# Editing an antibody Fv against an archaeal Roadblock/LAMTOR2 protein

The target is a Roadblock/LAMTOR2 domain-containing protein from Archaea: METKSEKLLSELKKLANVGGIEGSAVVARNGLIIASDLPRDVDERRLGAMSATMMGAVETAAITLNKGTIKRVTAEIEKAILVAMGAGKKAVLVVSASPDANLGMLMVEMEERVKNIMEILGV

The starting Fv, with its heavy chain (HC) and light chain (LC) each numbered sequentially: VH: EVQLVQSGAEVKKPGSSVKVSCKASGYTKNQLESSWVRQAPGQGLEWMGVILLIFGTTNYAQKFQGRVTITADESTSTAYMELSSLRSEDTAVYYCARDNEEIELGYGYWGQGTLVTVSS VL: NFMLTQPHSVSESPGKTVTISCTRSSGNILSAPVQWYQQRPGSAPTTVIYEYTKRPSGVPDRFSGSIDSSSNSASLTISGLKTEDEADYYCQSEDISLQVAVFGGGTKLTVL

Modelled complex:
């Protein structure tokens, strides 16, 4: 019998099959890590806090612009692409990928993982 | 509706520990977090820490780091806060609080409070 | 981390309007949602505003919330004051980078 934590990790491992993905996490909106599949040299607590902060800021911007609800946040940095998607009202799926990753495939896979993550969380 | 019911008042001696329970009754679907907030007599609300109810991830206010432990038992829908090395200034009403469906990043449910008195 | 500063006390007559401010000392007030809690003597707090401006079901519409980005603050406004509104009011937000919640110091509202 898998725990919810083990089920979430299984969903994150499915993301690892997409070429270019370097790591992923499910993060509560307050920045706490719910589950992670991240490289050992990544500070999980800091990534969780940063990811939740980023998502919250963009959600606030969407409200301020009156342009609806956020679908995803994509940030390009020198050697990575970060993508965040809401997993219900209370969680965020965050992925770090190489700049060479197929962003279209990544987003489609993230949408599928989010559906399953929401079911596991009961949201 | 969901009600948070806390354990009863306690009187403790300095240096001892207290463990306050907070049981959710009713429908508990979609609650992610249990937080603990205390209020010393005549004082404001002071956040102590949080636990993710199913996953066990915690974080504590720096002031309580090393003295507070928050745990949860999903099977009984109960969260616990244990505060050790009690001092007289720990005399307070201790509240548990949880998110609900409407109030996603705040506290939609509050327990009734548990008075903990620390005296010799 | 940051602090949320509220006036220590405010007072106003029944039927009038009061505004209680909540100023964030560092970082942006918009970085995390602001909630407002009412606490009557001897009782647990209850939520009167969440996410800056939203009212929970059952809270009278004379309670409203607002944001002032220029002063880095959120405010609770209570119009048509009633004696039953006499209580302590707390704002609350989160420091997501430190993963902690932050309460304001509280404001005692007296309805004269």
């Amino acid at each position: 019998m898998e725990t919810k934590s083990e089920k979430l990790l299984s969903e994150l491992k499915k993301l690892a099959n997409v070429g270019g993905i370097e790591g992923s996490a499910v993060v509560a909106r307050n920045g706490l890590i719910i589950a992670s599949d991240l490289p050992r040299d990544v500070d999980e607590r800091r990534l969780g806090a940063m990811s939740a902060t980023m998502m919250g800021a963009v959600e606030t911007a969407a409200i301020t612009l009156n342009k609806g609800t956020i679908k995803r946040v994509t940030a390009e940095i020198e050697k990575a692409i970060l993508v965040a998607m809401g997993a219900g009202k209370k969680a965020v799926l965050v992925v770090s990928a190489s700049p060479d990753a197929n962003l279209g495939m990544l987003m489609v896979e993230m949408e599928e993982r989010v559906k399953n993550i929401m079911e596991i969380l009961g949201v | 509706e969901v009600q948070l019911v806390q354990s009863g008042a306690e009187v403790k001696k300095p240096g001892s520990s207290v463990k306050v329970s907070c049981k959710a009754s009713g429908y508990t679907k979609n609650q992610l977090e249990s937080s603990w907030v205390r209020q010393a007599p005549g004082q404001g609300l002071e956040w102590m820490g949080v636990i993710l109810l199913i996953f066990g991830t915690t974080n504590y206010a720096q002031k309580f780091q090393g003295r507070v432990t928050i745990t949860a038992d999903e099977s009984t829908s109960t969260a616990y806060m244990e505060l050790s090395s009690l001092r007289s200034e720990d005399t307070a009403v201790y509240y548990c609080a949880r998110d609900n469906e409407e109030i996603e990043l705040g506290y939609g449910y509050w327990g009734q409070g548990t008075l903990v008195t620390v005296s010799s | 981390n940051f602090m949320l500063t509220q006036p220590h006390s405010v007072s106003e007559s029944p039927g009038k309007t009061v505004t209680i401010s909540c100023t964030r000392s560092s970082g942006n007030i918009l970085s995390a949602p602001v909630q407002w809690y009412q606490q009557r003597p001897g009782s647990a707090p209850t939520t009167v505003i969440y996410e800056y401006t939203k009212r929970p079901s059952g809270v009278p519409d004379r309670f409203s919330g607002s944001i002032d980005s220029s002063s880095n603050s959120a405010s609770l406004t209570i119009s048509g004051l009633k004696t039953e509104d006499e209580a302590d009011y707390y704002c609350q937000s989160e420091d997501i980078s430190l993963q902690v919640a932050v309460f304001g110091g509280g404001t005692k509202l007296t309805v004269l």

Every structure and binding outcome here is a computed prediction, not a measurement.

1. Does HC L105P improve binding, or is it a liability? Neither; it is predicted to be neutral, and the starting design remains the current lead. In HC CDR3, leucine rests against target R29, whereas proline finds no lasting partner. Small contacts shift elsewhere, and this leucine seems to contribute little on its own.

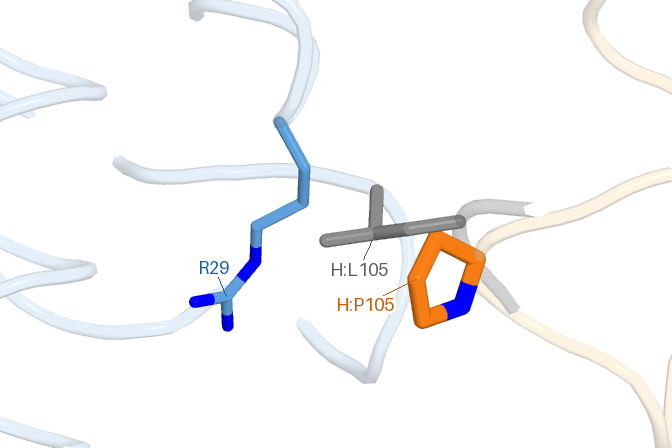
HC L105P beside target R29, with the old side chain gray, the new one orange and the target blue. In every panel, a dashed line is a polar contact in that particular model; a bond that most other predictions lack is treated as absent in the text.

2. May I ask whether HC E104D is bad news for binding? No, the prediction is good news, and this variant becomes the current lead. Aspartate keeps the charge and the contact with target K89, and also meets target R29. The neighboring CDR3 backbone gains hydrogen bonds, from HC N100 and I103 to target K90 and from HC E102 to target K89, while HC N30 and L32 let go of target K90. The shorter side chain probably lets the loop settle closer to these lysines.

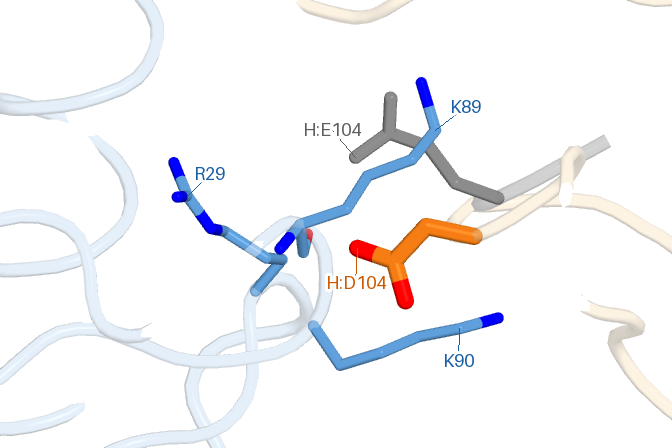
HC E104D with target R29, K89 and K90.

3. Is HC T57K/LC S97L harmful or helpful to the complex? Harmful, in the model, so neither edit is kept. In HC CDR2, threonine lies against target L32 and hydrogen-bonds to the backbone of target I33; lysine only grazes I33, and the backbone of HC T58 loses its bond to target R45. In LC CDR3, residue 97 hardly reaches the target either way. A loosened HC CDR2 is a plausible cause, but the edits are not separated.

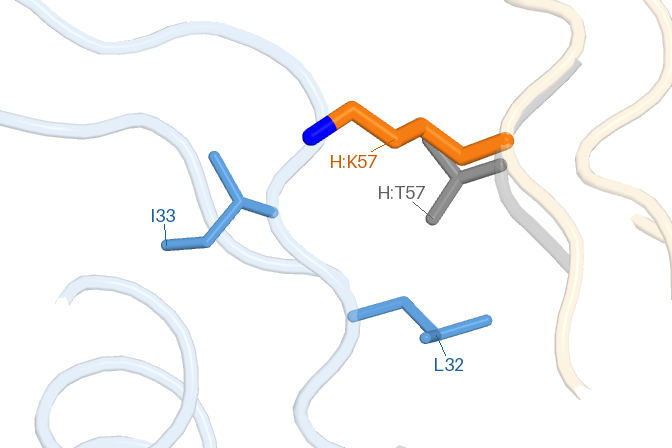
HC T57K with target L32 and I33.

4. Is the HC L105N/LC E51Q variant a weaker or stronger partner for the target? Weaker, it is predicted, and the current lead stays. Asparagine gives up the leucine's contacts with target R29 and N30, and uncharged glutamine in LC CDR2 loses the salt bridge to target K89. Since proline is tolerated at HC 105, suspicion falls on the lost charge, though asparagine may carry its own cost.

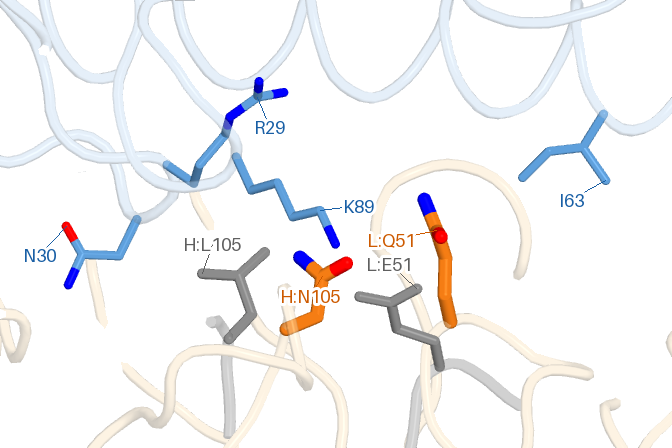
HC L105N/LC E51Q with target R29, N30, I63 and K89.

5. Does HC D104T/LC I96L improve binding, or is it a liability? It improves predicted binding, and both edits enter the current lead. Threonine sits against target K89 and K90, where aspartate meets R29 and K89. In LC CDR3, leucine keeps target A52 and trades loop residue N30 for helical T53. Either edit could supply the gain, but HC 104 apparently needs no negative charge, even among basic residues.

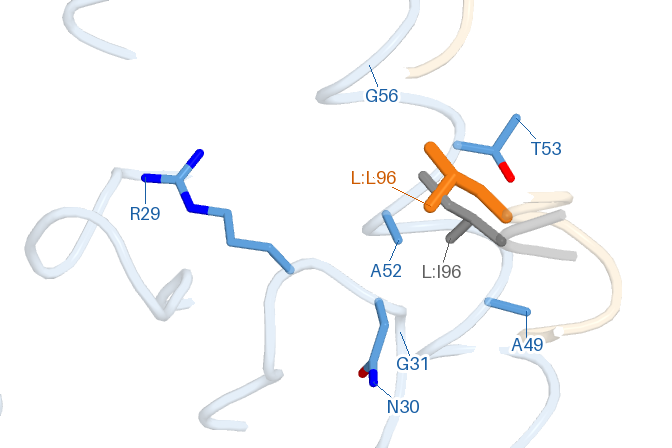
LC I96L with target residues including N30, A52 and T53.

6. Is HC L52I bad news for binding? Yes, the model says it is, and leucine stays. This CDR2 leucine nestles among target A28, L32 and I34, of which isoleucine reaches only L32. Nearby HC F55 leaves target K4, L8 and L121 and picks up I33. The two side chains are equal in size, so branching closer to the backbone probably spoils the fit to this hydrophobic patch.

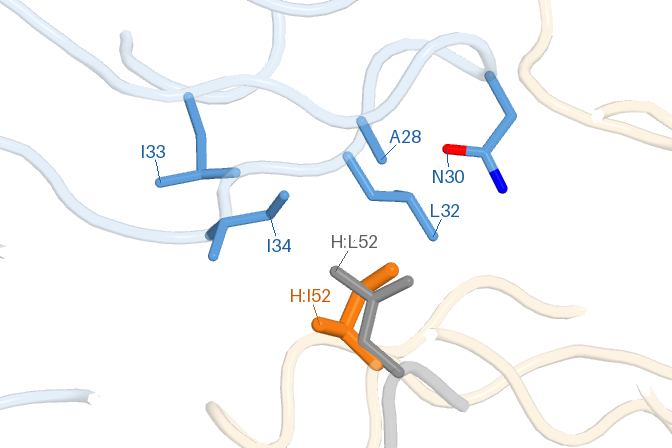
HC L52I with target A28, N30, L32, I33 and I34.

7. Is HC T57K/T104V harmful or helpful to the complex? Neither; it is computed to be roughly neutral and is not carried forward. Lysine loses target L32 but this time preserves the hydrogen bond to the backbone of target I33. Valine, shaped much like threonine, keeps target K89 and K90 and adds R29. Lysine at HC 57 therefore need not sink a design, perhaps provided that backbone bond survives.

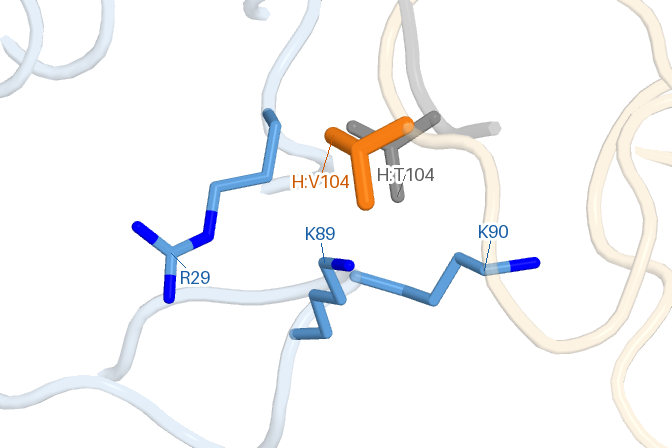
HC T104V with target R29, K89 and K90.

8. Is the HC D99A variant a weaker or stronger partner? Weaker, it appears from the model, so aspartate stays. Alanine removes the salt bridge between this CDR3 position and target K90. HC I103 and T104 also lose hold of that lysine, and HC E33 loses its hydrogen bond to target N30. The aspartate may both offset the lysine's charge and position it for the rest of the loop.

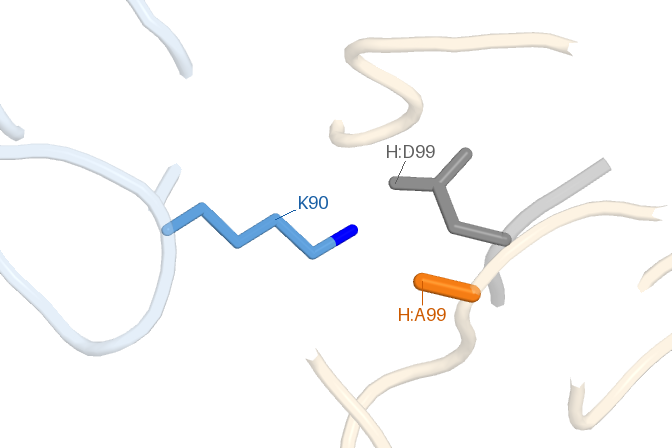
HC D99A with target K90.

9. Does HC L52F/LC S97R improve binding, or is it a liability? It is a large predicted liability, and both edits are dropped. Phenylalanine finds no stable seat on target A28, L32 and I34, where leucine fits. HC L32 also loses target I34, and HC T58 its bond to target R45. Arginine at LC 97, like serine, merely brushes target A49 and T53. The contacts point toward the phenylalanine, though this pair alone cannot settle the blame.

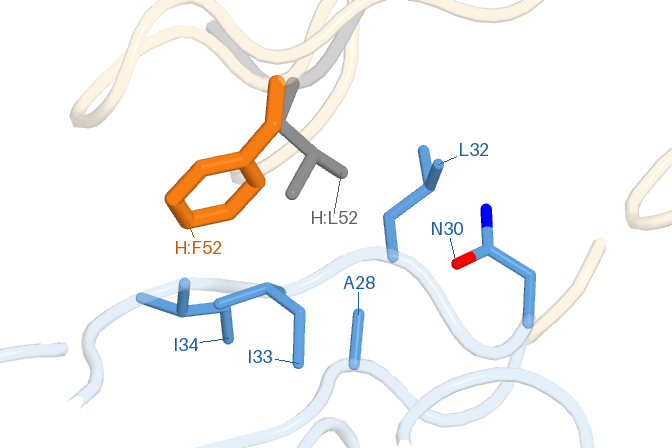
HC L52F with target A28, N30, L32, I33 and I34.

10. May I ask, then, whether HC L52F alone is bad news? Yes, very bad news for predicted binding, and the current lead stands. Here the ring reaches target A28 and I34 but misses L32. HC L32 again loses target I34, and HC F55 comes away from target K4 and L8. This edit suffices for a large loss, probably because its bulk pushes neighboring hydrophobic side chains off the target.

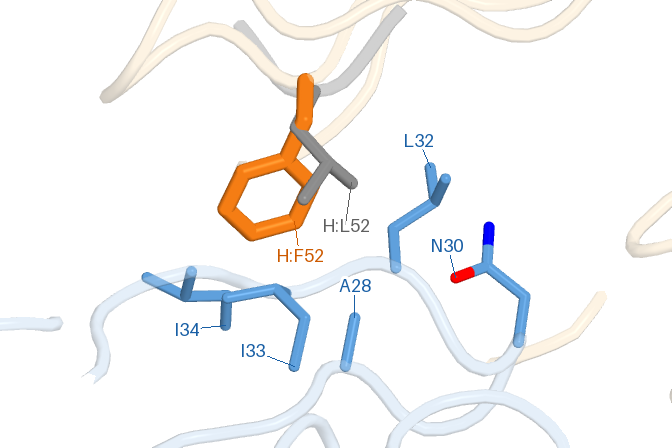
HC L52F as a single edit, with target A28, N30, L32, I33 and I34.

11. Is HC I54D harmful or helpful to the complex? Helpful, by the prediction, and it joins the current lead. Isoleucine in CDR2 only skims target K4, on a helix, while aspartate lies against that lysine and forms a salt bridge with it. No other contact changes, so the gain likely comes from replacing an underused hydrophobic group with a complementary charge.

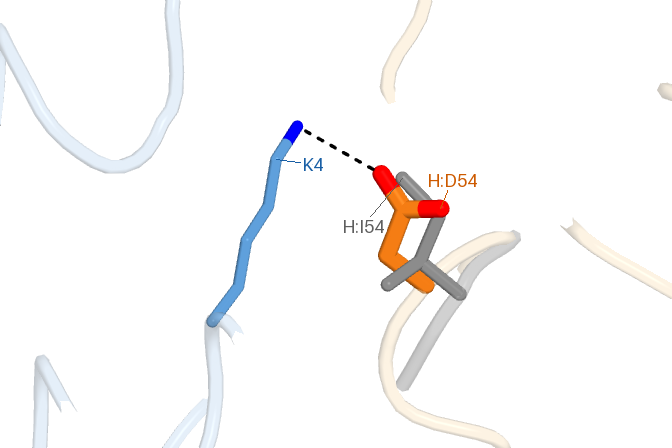
HC I54D with target K4.

12. Is the HC T104V variant a weaker or stronger partner? Apparently neither, in the model, so threonine stays. Valine keeps target R29 and K89 but loses K90 and the hydrogen bond to the K89 backbone. The salt bridge from LC E51 to target K89 and the bond from HC I103 to target K90 also go, while HC N30 and L32 return to K90. These exchanges may cancel, suggesting that this target loop can be held in more than one way.

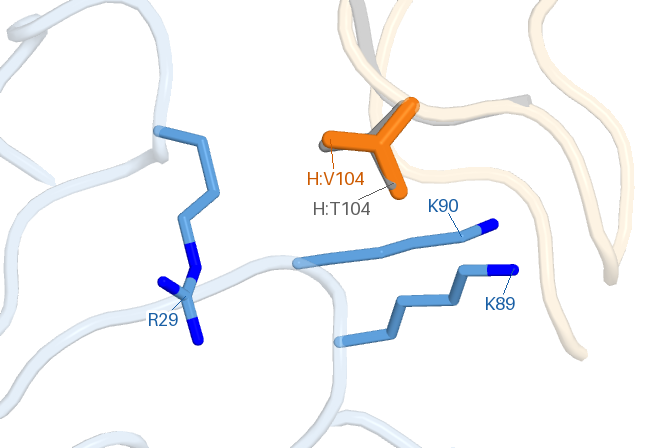
HC T104V as a single edit, with target R29, K89 and K90.

13. Does HC T58I improve binding, or is it a liability? Neither; predicted binding is about the same, and the edit is not kept. Both residues hydrogen-bond to target R45 through their own backbone, which presumably explains why swapping this CDR2 side chain matters so little.

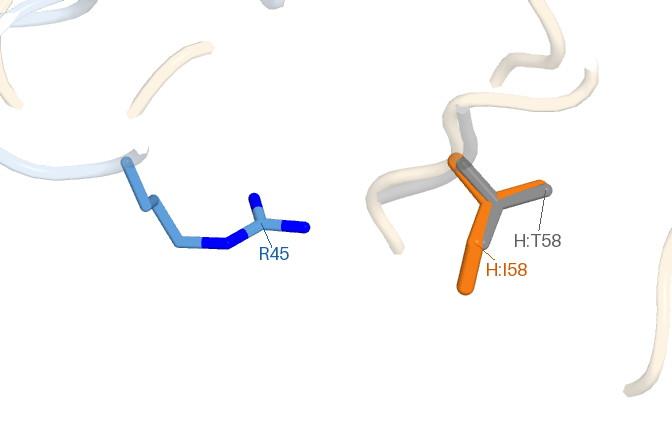
HC T58I with target R45.

14. Is HC D99T bad news for binding? Yes, it is predicted to be, and the current lead is unchanged. Threonine scarcely reaches target K90 and cannot form the salt bridge. HC I103 loses its bond to that lysine, although HC N30 and L32 move onto it. With alanine and threonine both falling short, the position seems to need a negative charge rather than mere polarity.

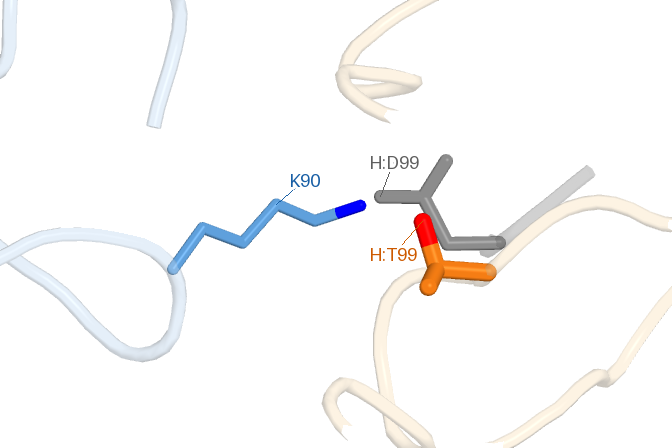
HC D99T with target K90.

15. Is HC L32V/LC E51I harmful or helpful to the complex? Very harmful, as computed, and neither edit is kept. The shorter valine in HC CDR1 leaves target I34 for K90, and isoleucine at LC 51 forfeits the salt bridge to target K89. HC L52 also loses target A28, and HC T57 releases target L32 and I33. Disturbing the hydrophobic patch and the basic loop together may explain the size of the loss, but each edit's share is unknown.

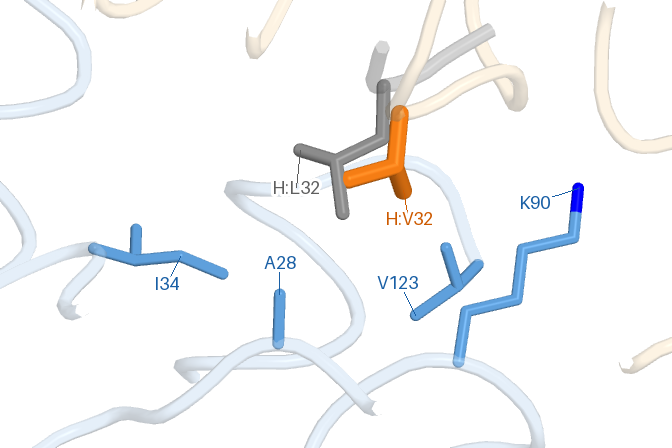
HC L32V with target A28, I34, K90 and V123.

The best design overall is variant 11, which carries HC I54D/HC E104T/LC I96L relative to the start and is predicted to bind far better, with a confidently modeled interface: VH: EVQLVQSGAEVKKPGSSVKVSCKASGYTKNQLESSWVRQAPGQGLEWMGVILLDFGTTNYAQKFQGRVTITADESTSTAYMELSSLRSEDTAVYYCARDNEEITLGYGYWGQGTLVTVSS VL: NFMLTQPHSVSESPGKTVTISCTRSSGNILSAPVQWYQQRPGSAPTTVIYEYTKRPSGVPDRFSGSIDSSSNSASLTISGLKTEDEADYYCQSEDLSLQVAVFGGGTKLTVL

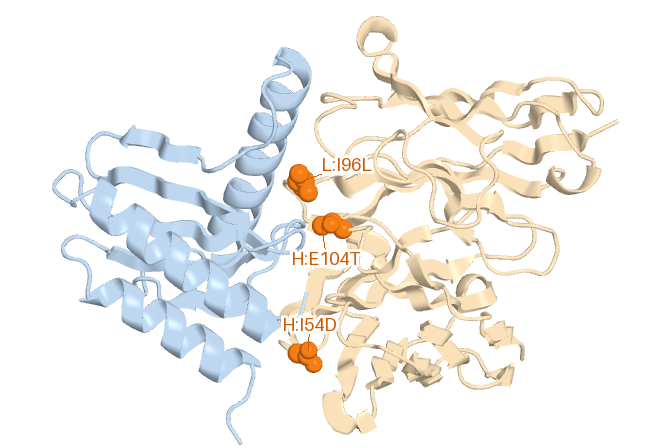
The final complex, with the target pale blue, the binder pale orange and side chains that differ from the start as orange spheres.

What, then, does this target want from a binder? On the hydrophobic patch of target A28, L32 and I34, the predictions favor leucine at HC 52, flanked in the best design by HC L32 and F55, with HC T57 bonding to the target backbone. They favor aspartates at HC 54 and HC 99, facing target K4 and K90 respectively. HC 104 does well with a compact side chain against target K89, threonine or valine alike. Leucine at LC 96 and glutamate at LC 51 are favored too, though only on the evidence of paired edits, while HC 58 and HC 105 each tolerate a substitution. The predictions argue against isoleucine or phenylalanine at HC 52, against removing the charge at HC 99, and against shortening HC L32 while making LC 51 hydrophobic.